Student: The target is a beta-lactamase hydrolase-like protein phosphatase-like domain-containing protein from Microcoleaceae.

Target sequence: MICVMTGPIFGRKQMFAVINDSLAIGSITDLTEINNIHKQGYQSLIDLCPTAEGNQLNAVDIEVQGLKYASVPVSPMNLNQGTLQTFCDTIDAAQKPIYVRCASGVRAAVMSLLMLADQEKWTEKQYLERRDALGIQHKPNCPIEAFAHQHFANRQN

Starting minibinder: MYEEFVRRAEQMSMEELSNYYNAMVAEVKRRKANGEDVETGEIADEYRAARRVYQDSFFGYDPQ

A model of the two together, with the target as the first chain:
């Protein structure tokens, strides 16, 4: 991926957060650091970046590190229950522990927490508490916040 | 230039912005494949502006 940077690097922070014994999320993409993630015991990398965003990892580069690679692209145009289901199915099939990445870690966190919310029957309040504990704050009315809210609203039906 | 590109991108709908950003990614890739500099100048400013506004609009993440 072409990394184009100008001016000061404003809080370009890498995220790596362990969610549970089977799952971590983040934005780490450097191959040396991904190799270290593998050495810590992670077996799979699930990449949520669409090809068109230009920052999708190369499956061969990841697999030579010893990790299994899977792609579940998440974009504003496919952010729906079907994509969440595909994510959940991919997590279920993957060798654990799993590292899920996207550009900033936010998509990885939301998809993972929504999956856990379904599995563990969290209320929306409990979901938001876990999201906040990860330090994730959405701007008002962003599509991913709206999607998560709607997900909980749909569950009550 | 960068700030003007940001302001223009901020006027787009999410669909328009997604298409715009994807097109900028493709253009940067095309120029790089042709040996052009994509790390400086107007193309770099426009790409970075599109990327910033796309990510901010899609998931609103601002890590402190």
């Amino acid at each position: 991926m072409i990394c184009v940077m100008t001016g000061p690097i404003f809080g370009r922070k890498q995220m790596f957060a362990v969610i549970n014994d089977s799952l971590a999320i983040g934005s780490i993409t450097d191959l040396t650091e991904i190799n270290n993630i593998h050495k810590q015991g992670y077996q799979s990398l699930i990449d949520l970046c669409p090809t068109a965003e230009g920052n999708q990892l190369n499956a061969v580069d990841i697999e030579v590190q010893g990790l299994k690679y899977a792609s579940v692209p998440v974009s504003p145009m496919n952010l729906n229950q079907g994509t969440l289901q595909t994510f959940c199915d991919t997590i279920d099939a993957a060798q654990k522990p799993i590292y899920v990445r996207c550009a900033s870690g936010v998509r990885a966190a939301v998809m993972s927490l929504l999956m856990l919310a379904d599995q563990e029957k969290w209320t929306e309040k409990q979901y938001l508490e876990r999201r906040d504990a990860l330090g994730i704050q959405h701007k008002p009315n962003c599509p991913i916040e709206a999607f998560a809210h709607q997900h909980f609203a749909n569950r009550q039906n | 230039m960068y700030e003007e590109f940001v302001r223009r991108a901020e006027q787009m709908s999410m669909e328009e912005l997604s298409n715009y950003y994807n097109a900028m990614v493709a253009e940067v890739k095309r120029r790089k494949a042709n040996g052009e500099d994509v790390e400086t100048g107007e193309i770099a400013d426009e790409y970075r502006a599109a990327r910033r506004v796309y990510q901010d609009s899609f998931f609103g993440y601002d890590p402190q």

Tutor: All structures and effects on binding here are a model's predictions, presumably reasonable but not measured.

Student: What does S to Y at position 18 do? That serine, in the binder's second helix, only grazes the target's P76.

Tutor: It is predicted to strengthen binding, and this design becomes the reference. Y18 lies against the target's S75, P76 and M77, probably covering a largely nonpolar loop that serine is too small to fill. The binder's P63 also gains contact with the target's R12.

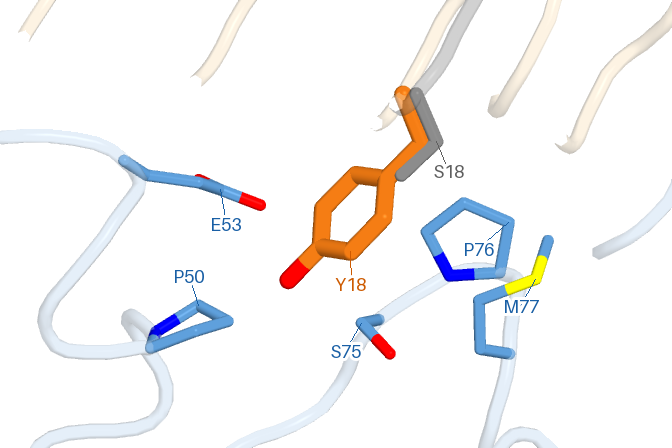
S to Y at position 18 near the target's S75, P76 and M77, with the old side chain gray, the new one orange and target residues blue. In every panel, a dashed line is a polar contact in that particular model; the text counts only contacts that most of the models share.

Student: Next come Y to R at position 54 and D to E at position 56, in the third helix. Y54 hydrogen-bonds to the target's E53 and rests against P76, while D56 forms a salt bridge with the target's K139.

Tutor: The pair is predicted to be strongly deleterious. No reliable binding pose emerges, so there are no new contacts to interpret, and neither substitution can be singled out.

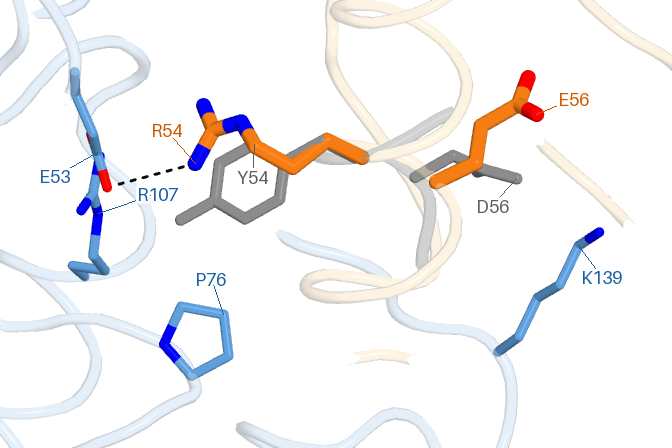
Y to R at position 54 and D to E at position 56, with the target's E53, P76, R107 and K139.

Student: And P to F at position 63, in the binder's tail, where proline touches the target's R12?

Tutor: That is predicted to be neutral, so the reference stays. F63 finds no lasting partner, which suggests the proline's contact matters little.

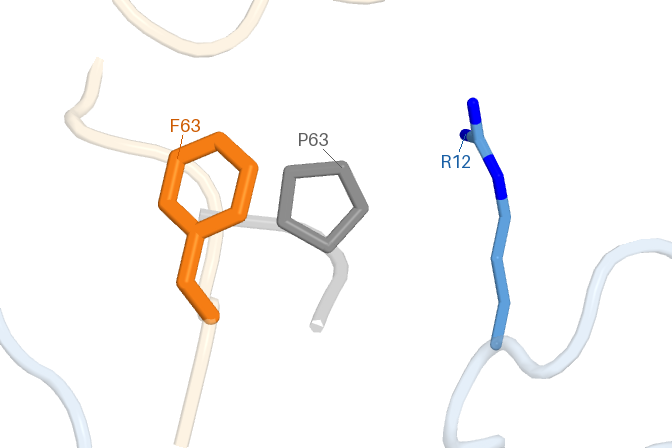
P to F at position 63, beside the target's R12.

Student: What about F to L at position 58? This third-helix residue sits against the target's S75, P76 and R107, and its backbone hydrogen-bonds to that of I144.

Tutor: Predicted binding weakens sharply, and the binder can no longer be placed with confidence. Leucine is also hydrophobic, so the site probably needs the ring's size and flat shape.

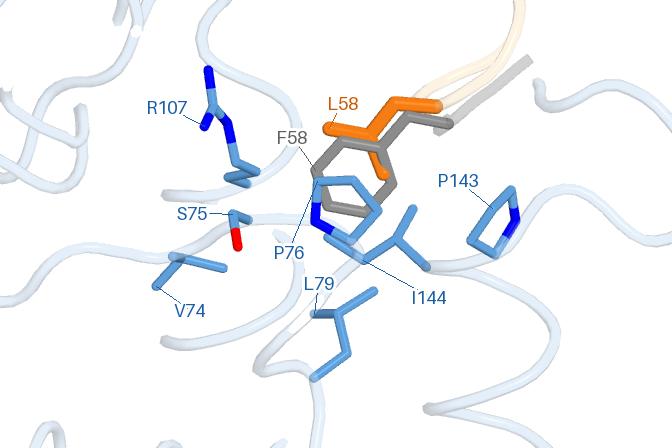
F to L at position 58, among the target's S75, P76, R107 and I144.

Student: Next door is S to R at position 57, where serine only brushes the target's C142 and P143.

Tutor: This design is inferior by the score. Arginine makes no closer contact, and the binder shifts: its Y21 and Y54 lose packing against the target's E53, although Y18 picks up E53 and F58 reaches the target's L79. The bulkier, charged side chain may disturb how the helix sits.

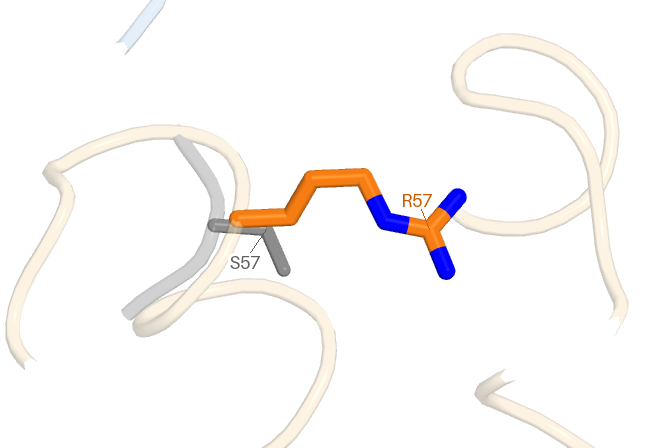
S to R at position 57, with no target residue near enough to be drawn.

Student: How about R to K at position 51, also in the third helix, where arginine leans on the target's I9?

Tutor: Predicted binding is essentially unchanged, and the reference stands. K51 has no consistent target contact, and the binder's P63 leaves the target's R12. Both contacts appear dispensable.

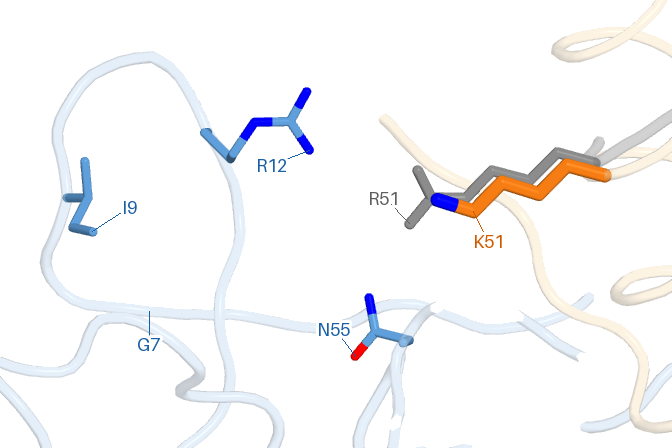
R to K at position 51, near the target's G7, I9 and R12.

Student: Now take F to L at position 59 with P to F at position 63. F59, late in the third helix, contacts the target's V106, R107 and I144 and makes a backbone hydrogen bond to H138. P63 touches the target's R12.

Tutor: Together they are predicted to be beneficial, and both enter the reference. L59 keeps the same partners, F63 has no steady one, and Y18 gains packing on the target's E53. Since F63 alone is predicted to be neutral, leucine is the likelier cause. It may fit this hydrophobic patch more comfortably, though the contacts don't show why.

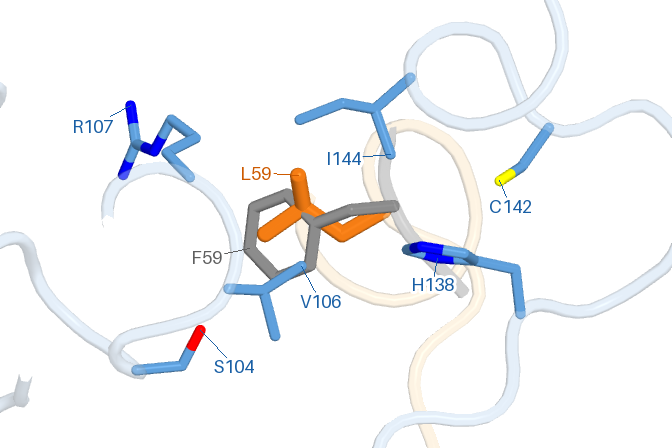
F to L at position 59, with the target's V106, R107, H138 and I144.

Student: What happens with E to D at position 39, a loop residue that just reaches the target's M5?

Tutor: The prediction is neutral, and the substitution is not kept. The shorter D39 holds no regular contact, as one might expect at the fringe of the interface.

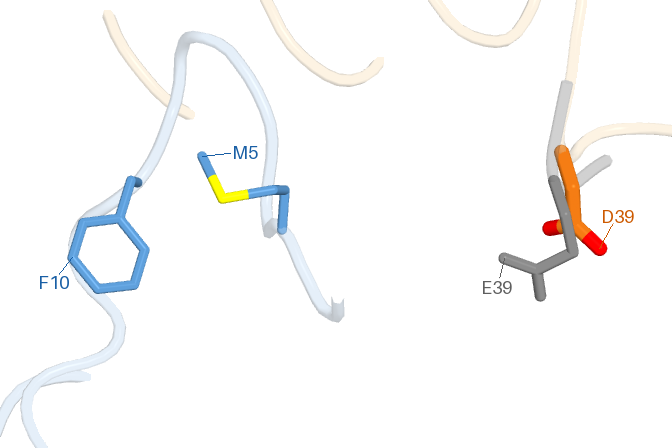
E to D at position 39, near the target's M5 and F10.

Student: And Y to L at position 54, where tyrosine hydrogen-bonds to the target's E53 and packs against it and P76?

Tutor: The design is about level by the score, so Y54 stays. L54 makes no stable target contact, but Y18 now hydrogen-bonds to E53, and the binder's R51 to the backbone of the target's G7. Those bonds may compensate, making Y54 less essential than it looks.

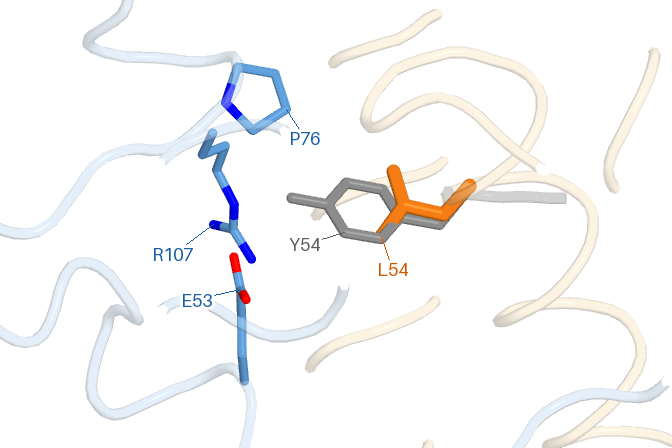
Y to L at position 54, with the target's E53, P76 and R107.

Student: Then there is Q to Y at position 55. This third-helix glutamine hardly meets the target's R12 and A103.

Tutor: It is predicted to strengthen binding greatly, giving a new reference. The binder's Y55 hydrogen-bonds to the target's E53 and N55 and packs against E53 and A103. Tyrosine probably suits this mixed site because its ring buries surface while its hydroxyl reaches polar partners. The binder's D56 also gains packing on the target's K139. The gain comes even though Y18 leaves E53, and L59 and G60 lose their backbone hydrogen bonds to the target's H138 and K139.

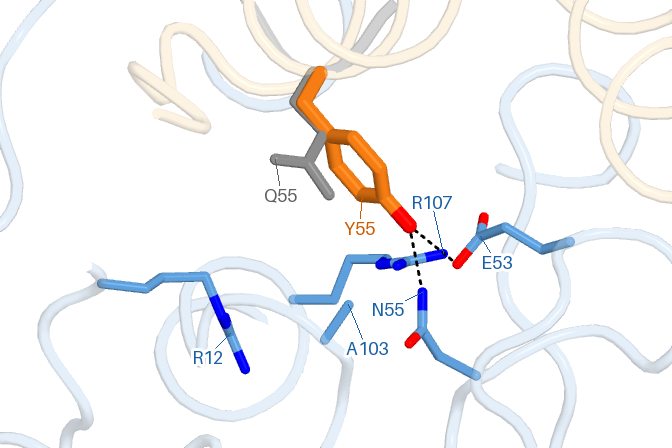
Q to Y at position 55, among the target's R12, E53, N55 and A103.

Student: What of F to P at position 58, where the ring meets the target's S75, P76 and R107 and the backbone bonds to I144?

Tutor: That is far inferior by the score. The binder adopts a different pose, with P58 against the target's N141 and C142. Proline lacks both an aromatic ring and a backbone NH, and it tends to distort helices. Taken with the leucine result, this suggests F58 is an anchor.

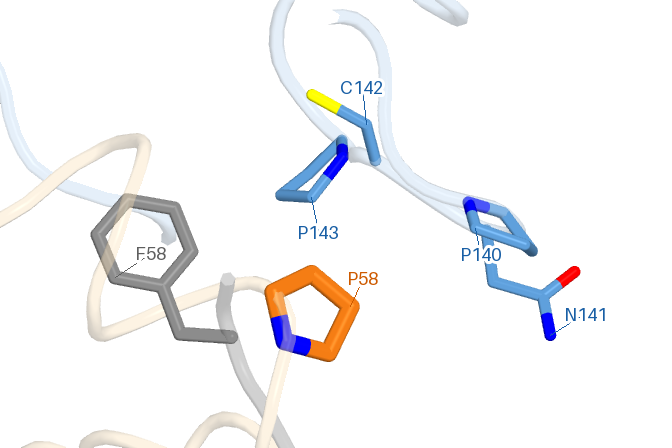
F to P at position 58, with the old binder laid onto the new pose, near the target's P140, N141, C142 and P143.

Student: Consider K to R at position 29 with L to F at position 59. K29, in the second helix, skims the target's T51 and G54, while L59 sits on its V106, R107 and I144.

Tutor: This combination is predicted to weaken binding severely. Yet R29 hydrogen-bonds to the backbone of T51, and F59 adds the target's S104 to leucine's partners, so the contacts don't explain the loss. The earlier preference for leucine makes F59 a suspect, but the two substitutions aren't separated here.

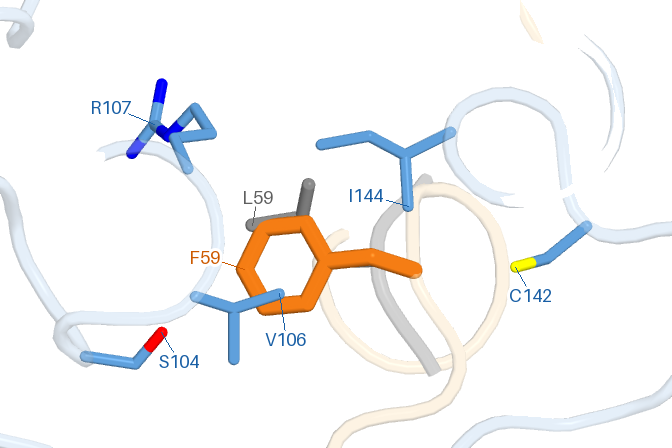
L to F at position 59, with the target's S104, V106, R107 and I144.

Student: How does E to I at position 15 fare? The glutamate, early in the second helix, lies against the target's M77.

Tutor: It makes no real difference to predicted binding, and E15 remains. I15 touches the same methionine, so a more hydrophobic side chain seems to add nothing.

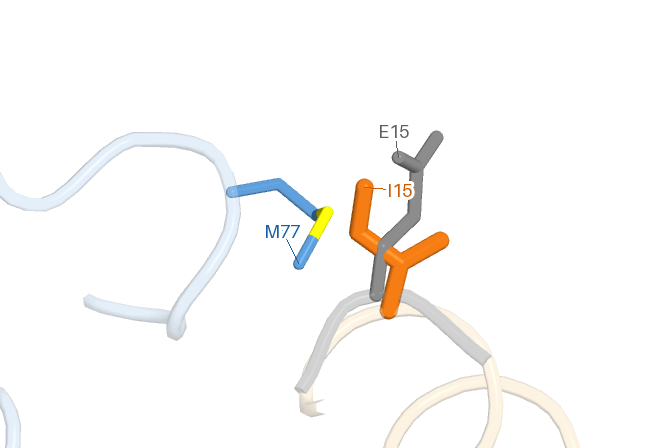
E to I at position 15, beside the target's M77.

Student: And L to Y at position 59, where leucine packs against the target's V106, R107 and I144?

Tutor: The predicted effect is strongly deleterious. Y59 keeps those partners, hydrogen-bonds to the target's S104 and restores the backbone bond to H138, so lost contacts are not the explanation. Perhaps an aromatic ring fits less well here than leucine, which would agree with both phenylalanine comparisons.

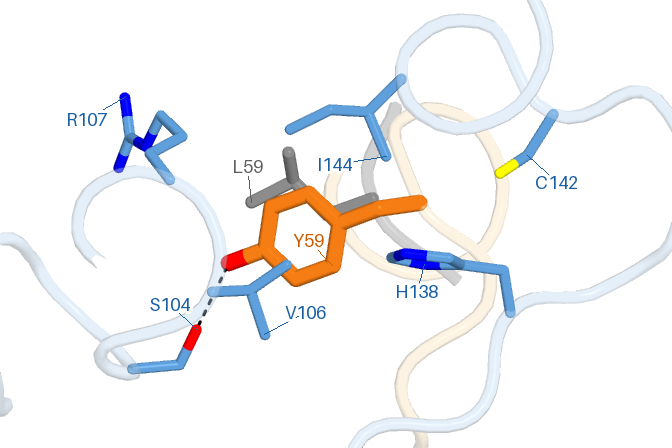
L to Y at position 59, with the target's S104, V106, R107, H138 and I144.

Student: What about E to A at position 15, where glutamate touches the target's M77?

Tutor: It is predicted to be neutral, leaving the reference as it is. Even alanine reaches M77. With glutamate, isoleucine and alanine all comparable, neither size nor charge seems important here.

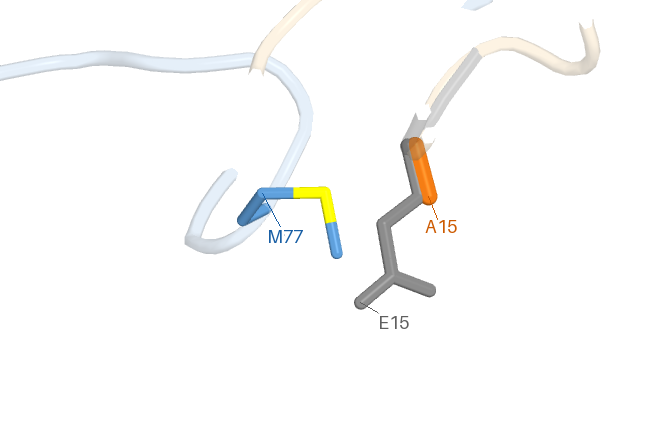
E to A at position 15, beside the target's M77.

Student: And Y to K at position 55? The tyrosine hydrogen-bonds to the target's E53 and N55 and rests against E53 and A103.

Tutor: A large weakening of binding is predicted. K55 loses those contacts and brings a positive charge near the target's R12, which probably repels it. The binder shifts: its D56 loses the salt bridge to the target's K139 and its Y61 leaves S104, although F63 reaches the target's V106.

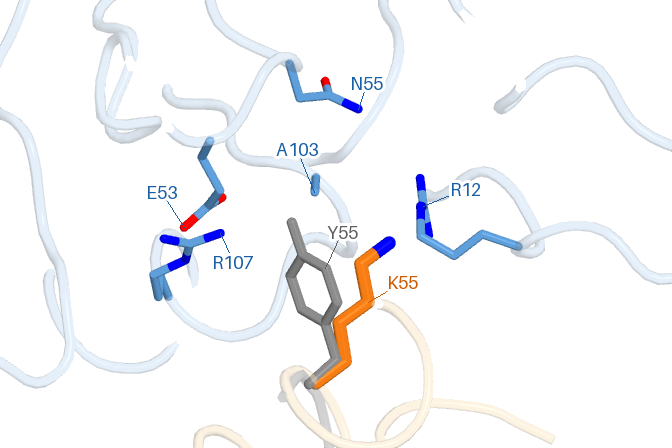
Y to K at position 55, among the target's R12, E53, N55 and A103.

Student: Which design is best overall?

Tutor: The one combining S to Y at position 18, Q to Y at position 55, F to L at position 59 and P to F at position 63. It is far superior to the start by the score, and its interface is predicted with confidence.

Final sequence: MYEEFVRRAEQMSMEELYNYYNAMVAEVKRRKANGEDVETGEIADEYRAARRVYYDSFLGYDFQ

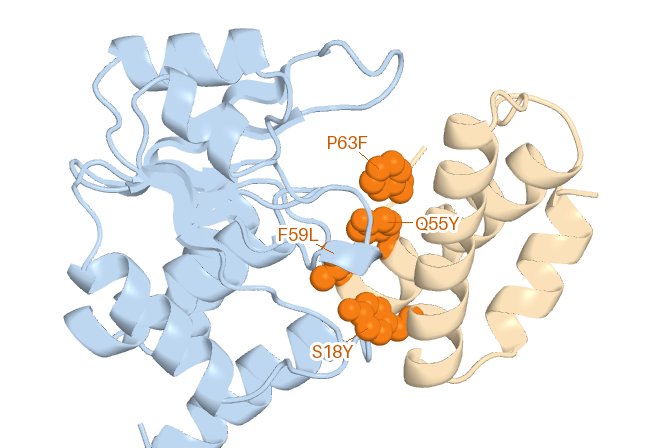
The whole final complex, with the target pale blue, the binder pale orange and side chains that differ from the start as orange spheres.

Student: So what does this target want from a binder?

Tutor: The predictions favor phenylalanine at binder position 58, against the target's S75, P76 and R107, and leucine at 59, on its V106, R107 and I144. They favor tyrosine at 18, covering the target's S75 to M77, and at 55, where it can both pack and hydrogen-bond around the target's E53, N55 and A103. The binder's Y21, N22 and V25 line the target's A52 and E53, and its D56 pairs with K139, though none is tested alone. Binder positions 15, 39, 51 and 63 tolerate the changes tried, and 54 accepts leucine.

The predictions argue against leucine or proline at 58, aromatic rings at 59, lysine at 55, arginine at 57, and arginine at 54 paired with glutamate at 56. They seem to reward the right shape at each site more than extra contacts.